The target is coenzyme PQQ synthesis D.

Target sequence: MKRSEDFSLRNVGGQDILVPLGAKVLDMNALITLNATGRIVWELLAQDRSLEYLVTEVVKEFDIDEDSARGDVQAFLNELGRLGLLKT

Starting nanobody, numbered sequentially along the chain: QVQLVESGGGMVQPGGSLRLSCAASGFTFSDYEMSWVRRAPGKGPEWVSYIASSGYLAIYADSVKGRFTISRDNAKNTLYLQMNSLKPEDTALYYCARHSPDELFVIDYWGQGTQVTVSS

Computed backbone of the complex, before any changes:
Amino acid sequence: MKRSEDFSLRNVGGQDILVPLGAKVLDMNALITLNATGRIVWELLAQDRSLEYLVTEVVKEFDIDEDSARGDVQAFLNELGRLGLLKT
Amino acid sequence: QVQLVESGGGMVQPGGSLRLSCAASGFTFSDYEMSWVRRAPGKGPEWVSYIASSGYLAIYADSVKGRFTISRDNAKNTLYLQMNSLKPEDTALYYCARHSPDELFVIDYWGQGTQVTVSS
């Protein structure tokens, strides 16, 4: 799994915001933000990563229960896919 | 039975702040994407903000970006909307809305709403 190259992460006023790039500034009249965990996962997805790799890094970074992290990361990846934010 | 109960609305002057809450019950709250939707007098429903089931990602309508913050506490089954720098055009009935798990951006349940009135 790898993040779409059509979006760039930008911090504006302490908020992590996904910004559409170039000719991909489409019908998105909306602001997309990420929390701290979402930001970490997004940055890791700059390269092709497995679910297990992402879960391992989230558990390590935030010292949270592995089963909880796996559930949350999987749901987040599904939501990214539905929103068109993952590279296919 | 799915229930969504909004609270925290009220009357406030322009530039003021309010924090809305939505208590969810009758379903596994942490499995669902959620939104705030508002209906101003004489207008149809307007989507305000969306939050992923995990809380990792939020989306804001252009009309509220930079002023409103959606958040959730999955341990307390509660959705929030922090509203800052309020304007008269933010006057509306605000609804807590649950997204369908089956269809993208389809709302299957919403509450009774909480009234927000911004007037000088």
């Amino acid at each position: 799994m790898k993040r779409s190259e059509d979006f760039s992460l930008r911090n504006v006023g302490g908020q992590d915001i996904l910004v559409p790039l170039g000719a991909k500034v489409l019908d998105m009249n909306a602001l997309i933000t990420l929390n701290a965990t979402g930001r970490i996962v997004w940055e890791l997805l700059a390269q092709d990563r497995s679910l297990e790799y992402l879960v391992t890094e989230v558990v390590k970074e935030f010292d949270i229960d592995e089963d909880s992290a796996r559930g949350d990361v999987q749901a987040f990846l599904n939501e990214l896919g539905r929103l068109g934010l993952l590279k296919t | 039975q799915v229930q969504l109960v909004e609270s925290g609305g009220g009357m406030v002057q322009p530039g003021g702040s309010l924090r809305l809450s939505c208590a969810a019950s009758g379903f596994t709250f942490s499995d669902y994407e959620m939104s705030w939707v508002r209906r101003a007098p004489g207008k149809g429903p307007e989507w305000v903000s969306y939050i992923a089931s995990s809380g990792y990602l939020a989306i804001y309508a252009d009309s509220v970006k930079g002023r409103f913050t959606i958040s959730r506490d999955n341990a307390k089954n509660t959705l929030y909307l922090q509203m800052n720098s309020l304007k008269p055009e933010d006057t509306a009935l605000y609804y807590c809305a649950r997204h369908s798990p089956d269809e993208l951006f389809v709302i299957d349940y919403w509450g009774q709403g909480t009234q927000v009135t911004v007037s000088s």

Every structure and effect described here is a computer prediction, not a measurement.

The first mutant makes two edits in the binder's CDR2 loop, Ser54→Asp and Tyr56→Trp, and is predicted to bind worse than the starting design. It adds a negative charge and enlarges an aromatic ring. Neither version has a reliable placement on the target, so there are no contacts to compare, and the starting design remains the running best.

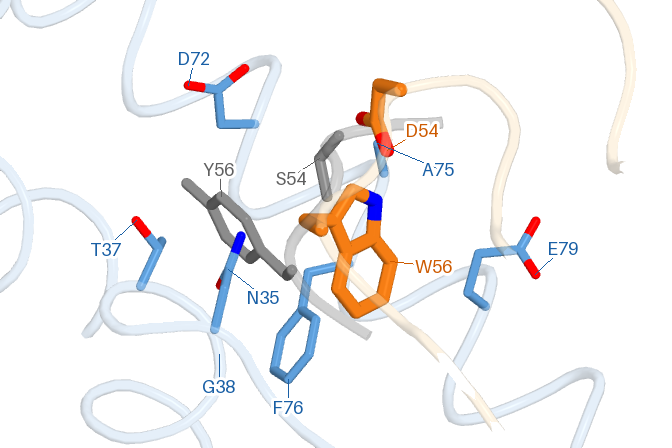
Ser54→Asp and Tyr56→Trp, with old side chains in gray, new ones in orange and target residues, including Asn35, Asp72 and Phe76, in blue. The close-ups each come from a single predicted structure, whose polar contacts are dashed; the text follows the consensus of the predictions, so the two can differ.

Ser53→Lys, also in CDR2, is predicted to weaken binding. A small hydroxyl side chain gives way to a long, positively charged one, but with the binder's position uncertain before and after, the effects of size and charge can't be separated.

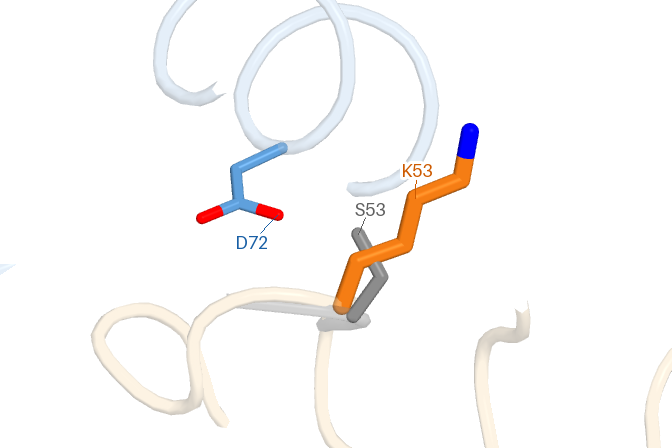
Ser53→Lys with target Asp72, the old binder overlaid on the new pose.

Ile59→Tyr underperforms in silico. This CDR2 edit trades a branched hydrocarbon for a larger ring with a polar tip. The complex stays poorly defined and offers no structural explanation.

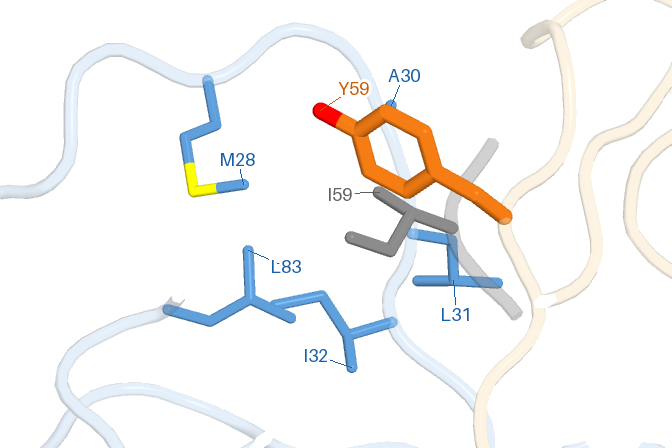
Ile59→Tyr with target Met28, Ala30, Leu31, Ile32 and Leu83.

With Tyr56→Asn, predicted binding is weaker. Asparagine can still form hydrogen bonds but lacks tyrosine's broad ring. Losing that surface may be the cost, although there is no dependable pose to check the idea against.

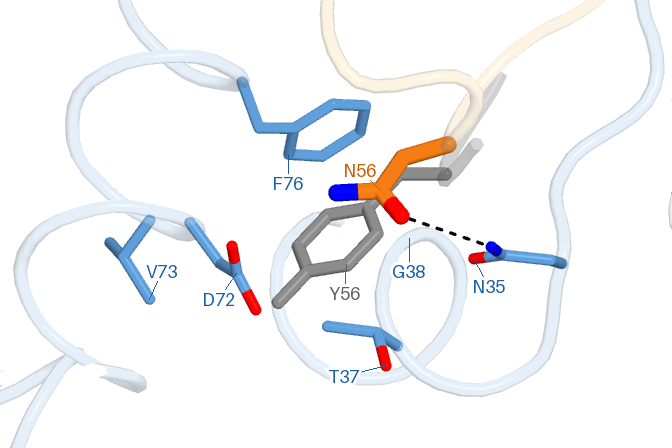
Tyr56→Asn among target residues including Asn35, Thr37 and Phe76.

Removing the same side chain altogether, Tyr56→Gly, is also predicted to weaken binding. Glycine offers little to pack against and makes a loop more flexible. The binder's placement is still unresolved, but this result and the asparagine one both suggest that the ring contributes something.

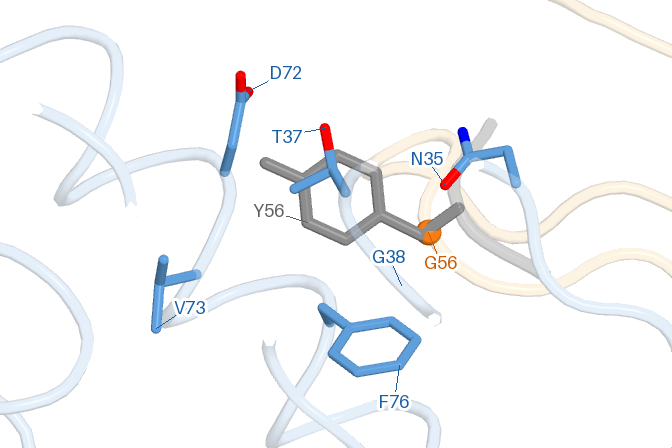
Tyr56→Gly with target residues including Gly38, Val73 and Phe76.

Over in CDR3, the Phe105→Ile mutant is predicted to bind worse. The position stays hydrophobic while becoming smaller and losing its aromatic ring. Without a trustworthy complex the cause is unclear, and the starting design stays in place.

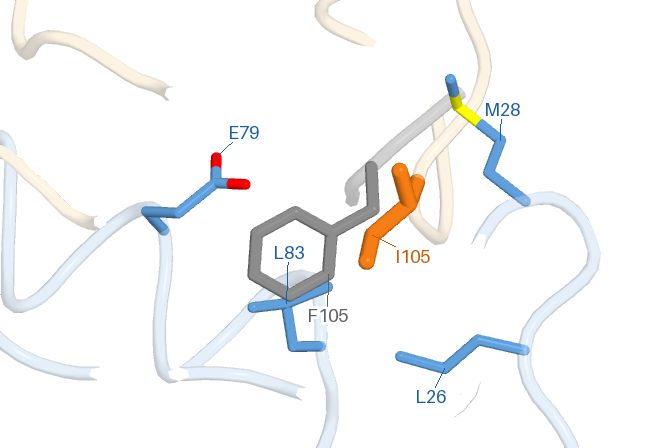
Phe105→Ile with target Leu26, Met28, Glu79 and Leu83, the old binder overlaid on the new pose.

Tyr56→Phe and Ala58→Ser, made together in CDR2, are predicted to strengthen binding. The binder now takes up a well-defined position. Its Phe56 rests against target Thr37, Gly38, Asp72 and Phe76, all in helices, and forms a backbone-to-backbone hydrogen bond with target Asn35. Binder Ser58 makes the same kind of bond with Thr33, on a strand of the target.

Phenylalanine is tyrosine without the hydroxyl, so it may suit a spot that has room for a ring but no good partner for a polar tip. Ser58 bonds through its main chain, which leaves the role of its side chain unclear. Neither edit can take the credit alone, and both are carried forward in the new running best.

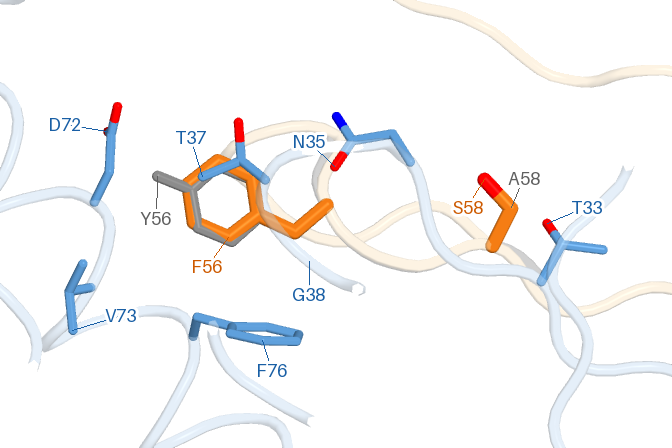
Tyr56→Phe and Ala58→Ser with target residues including Thr33, Asn35, Asp72 and Phe76.

Combining Ser53→Thr with Phe56→His makes predicted binding much weaker. In the running best, binder Ser53 hydrogen-bonds to target Glu79 through both backbone and side chain, while Phe56 lies against the helices. The mutant loses its defined pose. Threonine's extra methyl could crowd the bonds to Glu79, or histidine could be too polar to stand in for phenylalanine, and this pairing can't distinguish the two.

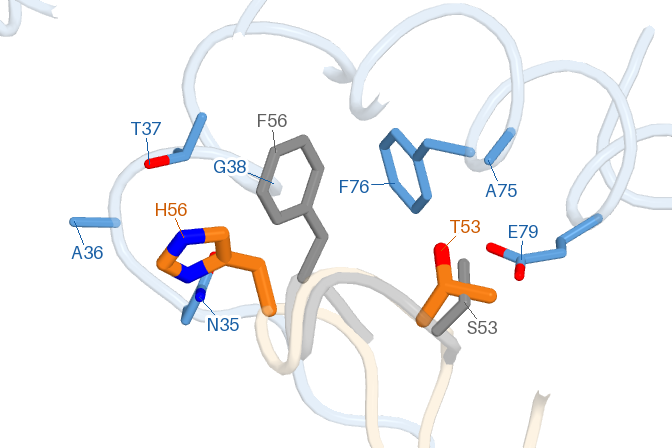
Ser53→Thr and Phe56→His overlaid on the earlier pose, with target residues including Asn35, Phe76 and Glu79.

The CDR2 edit Leu57→Ile underperforms by a wide margin in silico. Binder Leu57 sits on a hydrophobic patch formed by target Ile32, Leu34 and Phe76, whereas the mutant can't be placed reliably. The two side chains are isomers, but isoleucine branches closer to the backbone. The loop in its present form may accommodate that shape poorly, though the contacts don't explain so large a drop.

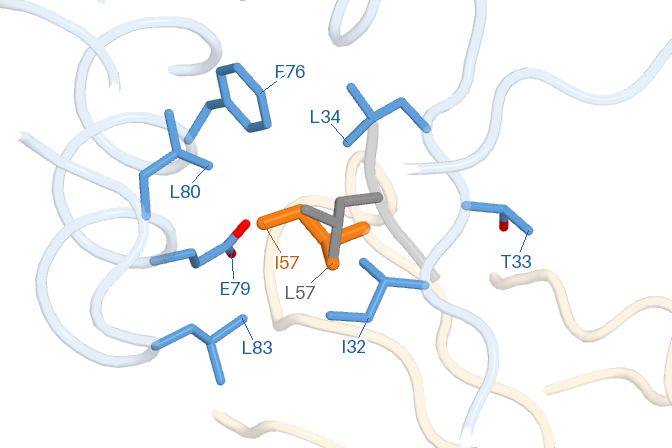
Leu57→Ile with target residues including Ile32, Leu34 and Phe76.

A CDR3 mutant carrying Pro101→Tyr and Leu104→Arg is predicted to bind worse. Position 101 makes no consistent contact with the target as either residue. Binder Leu104 leans on target Arg82, and Arg104 keeps that contact while adding a hydrogen bond to the Arg82 backbone. The extra bond may be outweighed by bringing two positive charges together, or by losing a proline that restrains the loop.

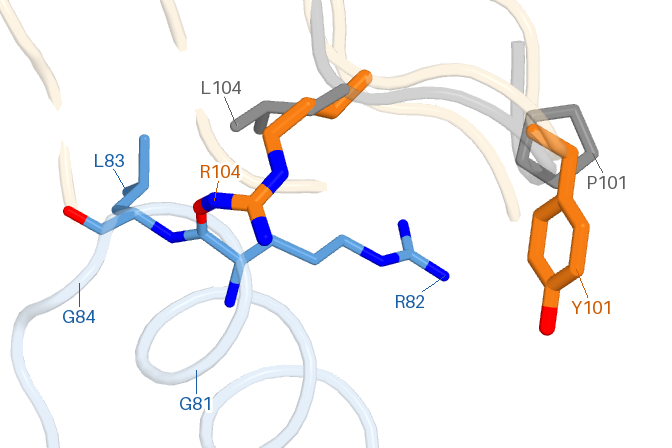
Pro101→Tyr and Leu104→Arg with target Gly81, Arg82, Leu83 and Gly84.

Back in CDR2, Ala52→Lys is predicted to weaken binding sharply. Binder Ala52 only grazes target Glu79. A lysine might in principle pair with that acid, but the mutant has no settled position on the target. One plausible reading is that there is too little room here for a long side chain, whatever its charge.

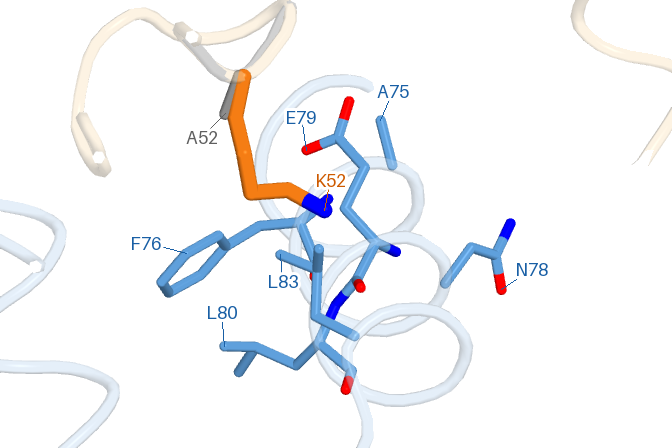
Ala52→Lys overlaid on the earlier pose, with target residues including Phe76, Glu79 and Leu83.

Ala52→Gly outperforms the running best in silico. Glycine brushes target Glu79 just as lightly as alanine does, so direct contact doesn't account for the gain. Removing the methyl may give the loop more room or more backbone freedom beside the target helix, which would also fit the lysine result. Gly52 joins Phe56 and Ser58 in the running best.

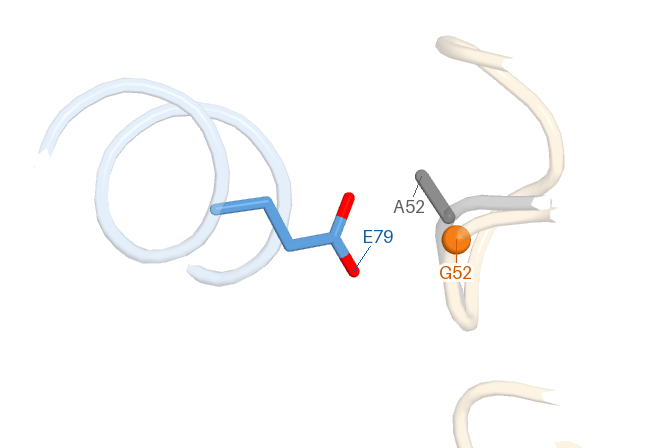
Ala52→Gly beside target Glu79.

With Gly52→Asp, predicted binding is far weaker. Aspartate presses against target Glu79, putting two negative charges side by side, and the surrounding contacts rearrange. Binder Ser53 loses its hydrogen bonds to Glu79, and binder Glu33 no longer rests against it. Binder Tyr50 picks up contact and a hydrogen bond with Glu79, apparently without making up the loss. Charge repulsion probably adds to the crowding that a side chain at position 52 seems to cause.

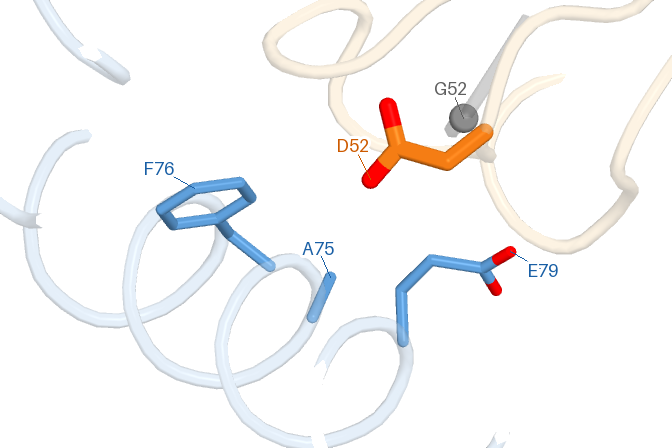
Gly52→Asp with target Ala75, Phe76 and Glu79.

Leu57→Ile comes up again, now on the design containing Gly52, and this time it is predicted to strengthen binding. Leu57 in this design touches target Ile32, Leu34, Phe76 and Leu83. Isoleucine keeps all but Leu83, and neighboring Phe56 gives up some packing against target Asn35, so added contact is not the explanation.

The only difference from the earlier Leu57→Ile mutant is glycine in place of alanine at position 52. Perhaps a roomier or more flexible loop can seat the differently branched side chain. Whatever the mechanism, the predicted effect of an edit can reverse when another residue changes. Ile57 is carried forward.

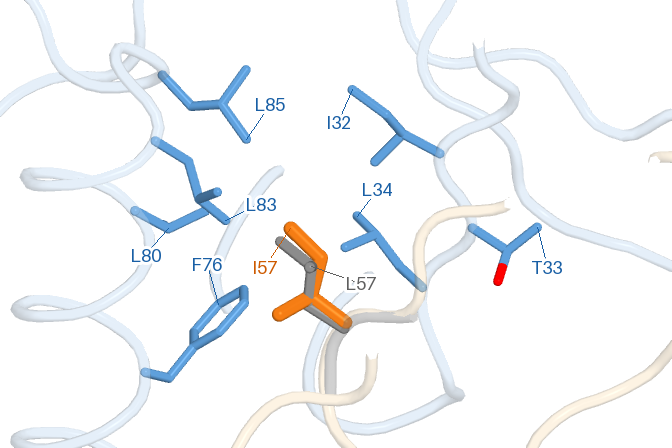
Leu57→Ile with target residues including Ile32, Leu34, Phe76 and Leu83.

On its own, Phe56→His is predicted to weaken binding greatly. Phe56 in the running best nestles among target Thr37, Gly38, Asp72, Val73 and Phe76, with its backbone bonded to Asn35. With histidine, the whole pose becomes uncertain. Histidine could make the same backbone bond, so its smaller, more polar ring is the likely problem. That could also explain the earlier Ser53→Thr and Phe56→His mutant, leaving threonine's own effect unknown.

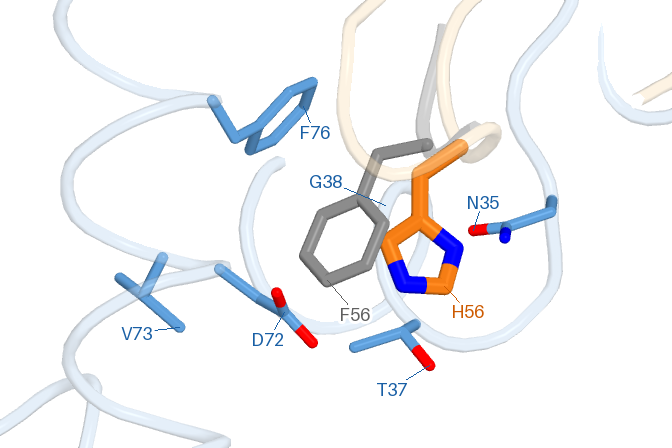
Phe56→His overlaid on the earlier pose, with target residues including Thr37, Val73 and Phe76.

The mutant with Ser58→His and Ile59→Leu underperforms in silico. Binder His58 keeps the backbone pairing with target Thr33, adds further hydrogen bonds to it, and reaches Leu34 and Asn35. Binder Leu59 retains isoleucine's contacts with target Ile32 and Leu83 and also meets Ala30, as does binder Trp47. Meanwhile, Phe56 gains packing against target Asn35 and loses it against Val73.

That shift hints that the ring is nudged from its preferred seat, but the contacts give no clear cause. A busier interface need not be a better one, and neither edit is kept.

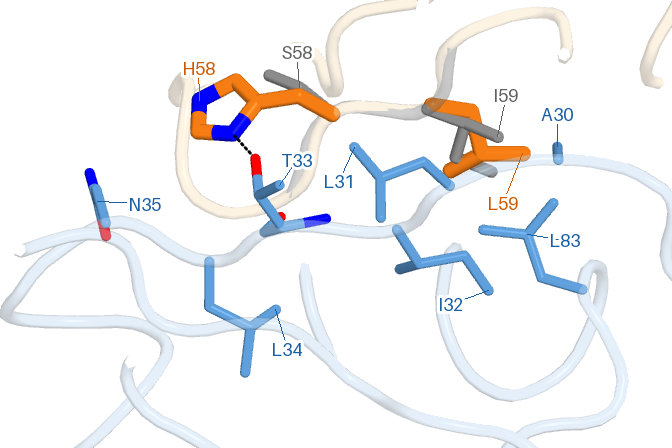
Ser58→His and Ile59→Leu with target Ala30 through Asn35 and Leu83.

Ser53→Lys and Ile59→Tyr, now applied together, leave predicted binding much weaker. They replace the serine that hydrogen-bonds to target Glu79 and the isoleucine that lies against target Ile32 and Leu83, and no dependable pose remains. Both new side chains may be too bulky. Each edit also underperforms alone in the starting design, but their shares of this loss can't be separated.

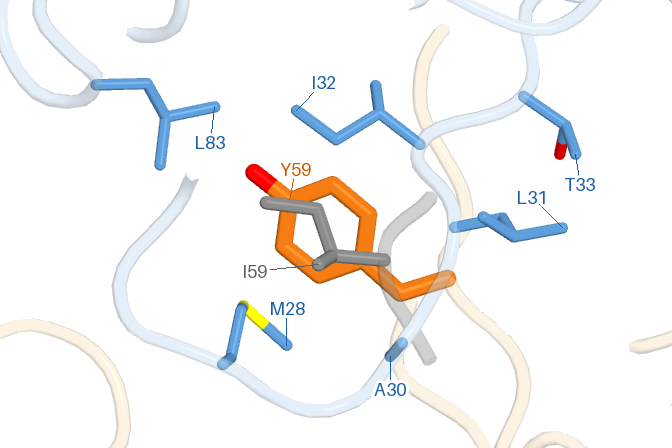
Ile59→Tyr with target residues including Ala30, Ile32 and Leu83.

Gly52→Ala and Phe56→Tyr restore two starting residues, and the mutant is predicted to bind far worse. Where the running best has Gly52 skimming target Glu79 and Phe56 seated against the helices, this mutant has no clear placement. It recreates the Ala52 and Ile57 combination that fares badly in the earlier prediction, so the tyrosine hydroxyl can't be singled out as the cause.

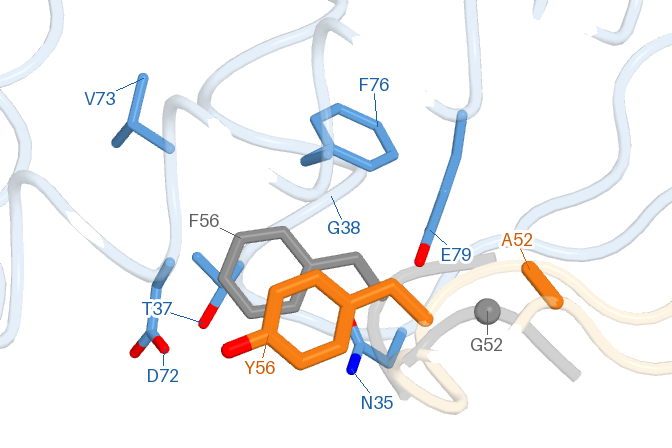
Gly52→Ala and Phe56→Tyr with target residues including Asn35, Asp72, Phe76 and Glu79.

The best design overall carries Ala52→Gly, Tyr56→Phe, Leu57→Ile and Ala58→Ser, all in CDR2. It is predicted to bind far better than the starting nanobody, with a confidently modelled interface.

Final sequence: QVQLVESGGGMVQPGGSLRLSCAASGFTFSDYEMSWVRRAPGKGPEWVSYIGSSGFISIYADSVKGRFTISRDNAKNTLYLQMNSLKPEDTALYYCARHSPDELFVIDYWGQGTQVTVSS

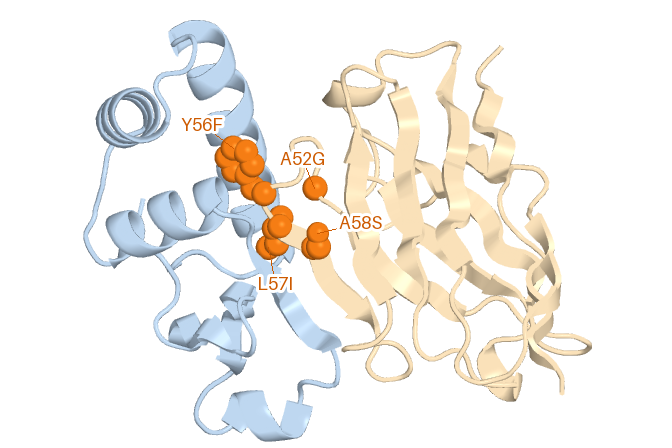
The whole final complex, with the target in pale blue, the binder in pale orange and the side chains that differ from the start as orange spheres.

The predictions favor a binder that runs CDR2 and the following framework along the target's strand and its flanking loops. Binder Phe56, Ser58, Tyr60 and Asp62 pair backbone to backbone with target Asn35, Thr33, Leu31 and Asn29, respectively. Along this stretch, the preferred side chains are a nonpolar phenyl ring at 56 against the helices, isoleucine at 57 on the target's Ile32, Leu34 and Phe76 patch, and isoleucine at 59 against Ile32 and Leu83. A small serine serves at 58, though its contribution is never isolated.

Near target Glu79, the predictions favor small binder residues: glycine at 52, on which the benefit of Ile57 depends, and a hydrogen-bonding serine at 53. Around this core, binder Ser54 hydrogen-bonds to target Asp72, binder Glu33 forms a salt bridge with target Arg82, and the hydrophobic CDR3 residues Leu104 and Phe105 cover target Arg82 and Leu83.

The predictions disfavor large or charged residues at 52, lysine at 53, small or polar replacements for the ring at 56, tyrosine at 59 and, at least in the starting design, isoleucine at 105. Extra hydrogen bonds at 58 or 104 bring no predicted gain in the pairs tried. What this target appears to reward is a CDR2 loop that leaves room beside Glu79, pairs with the strand and sets well-shaped hydrophobic side chains on the surface next to it.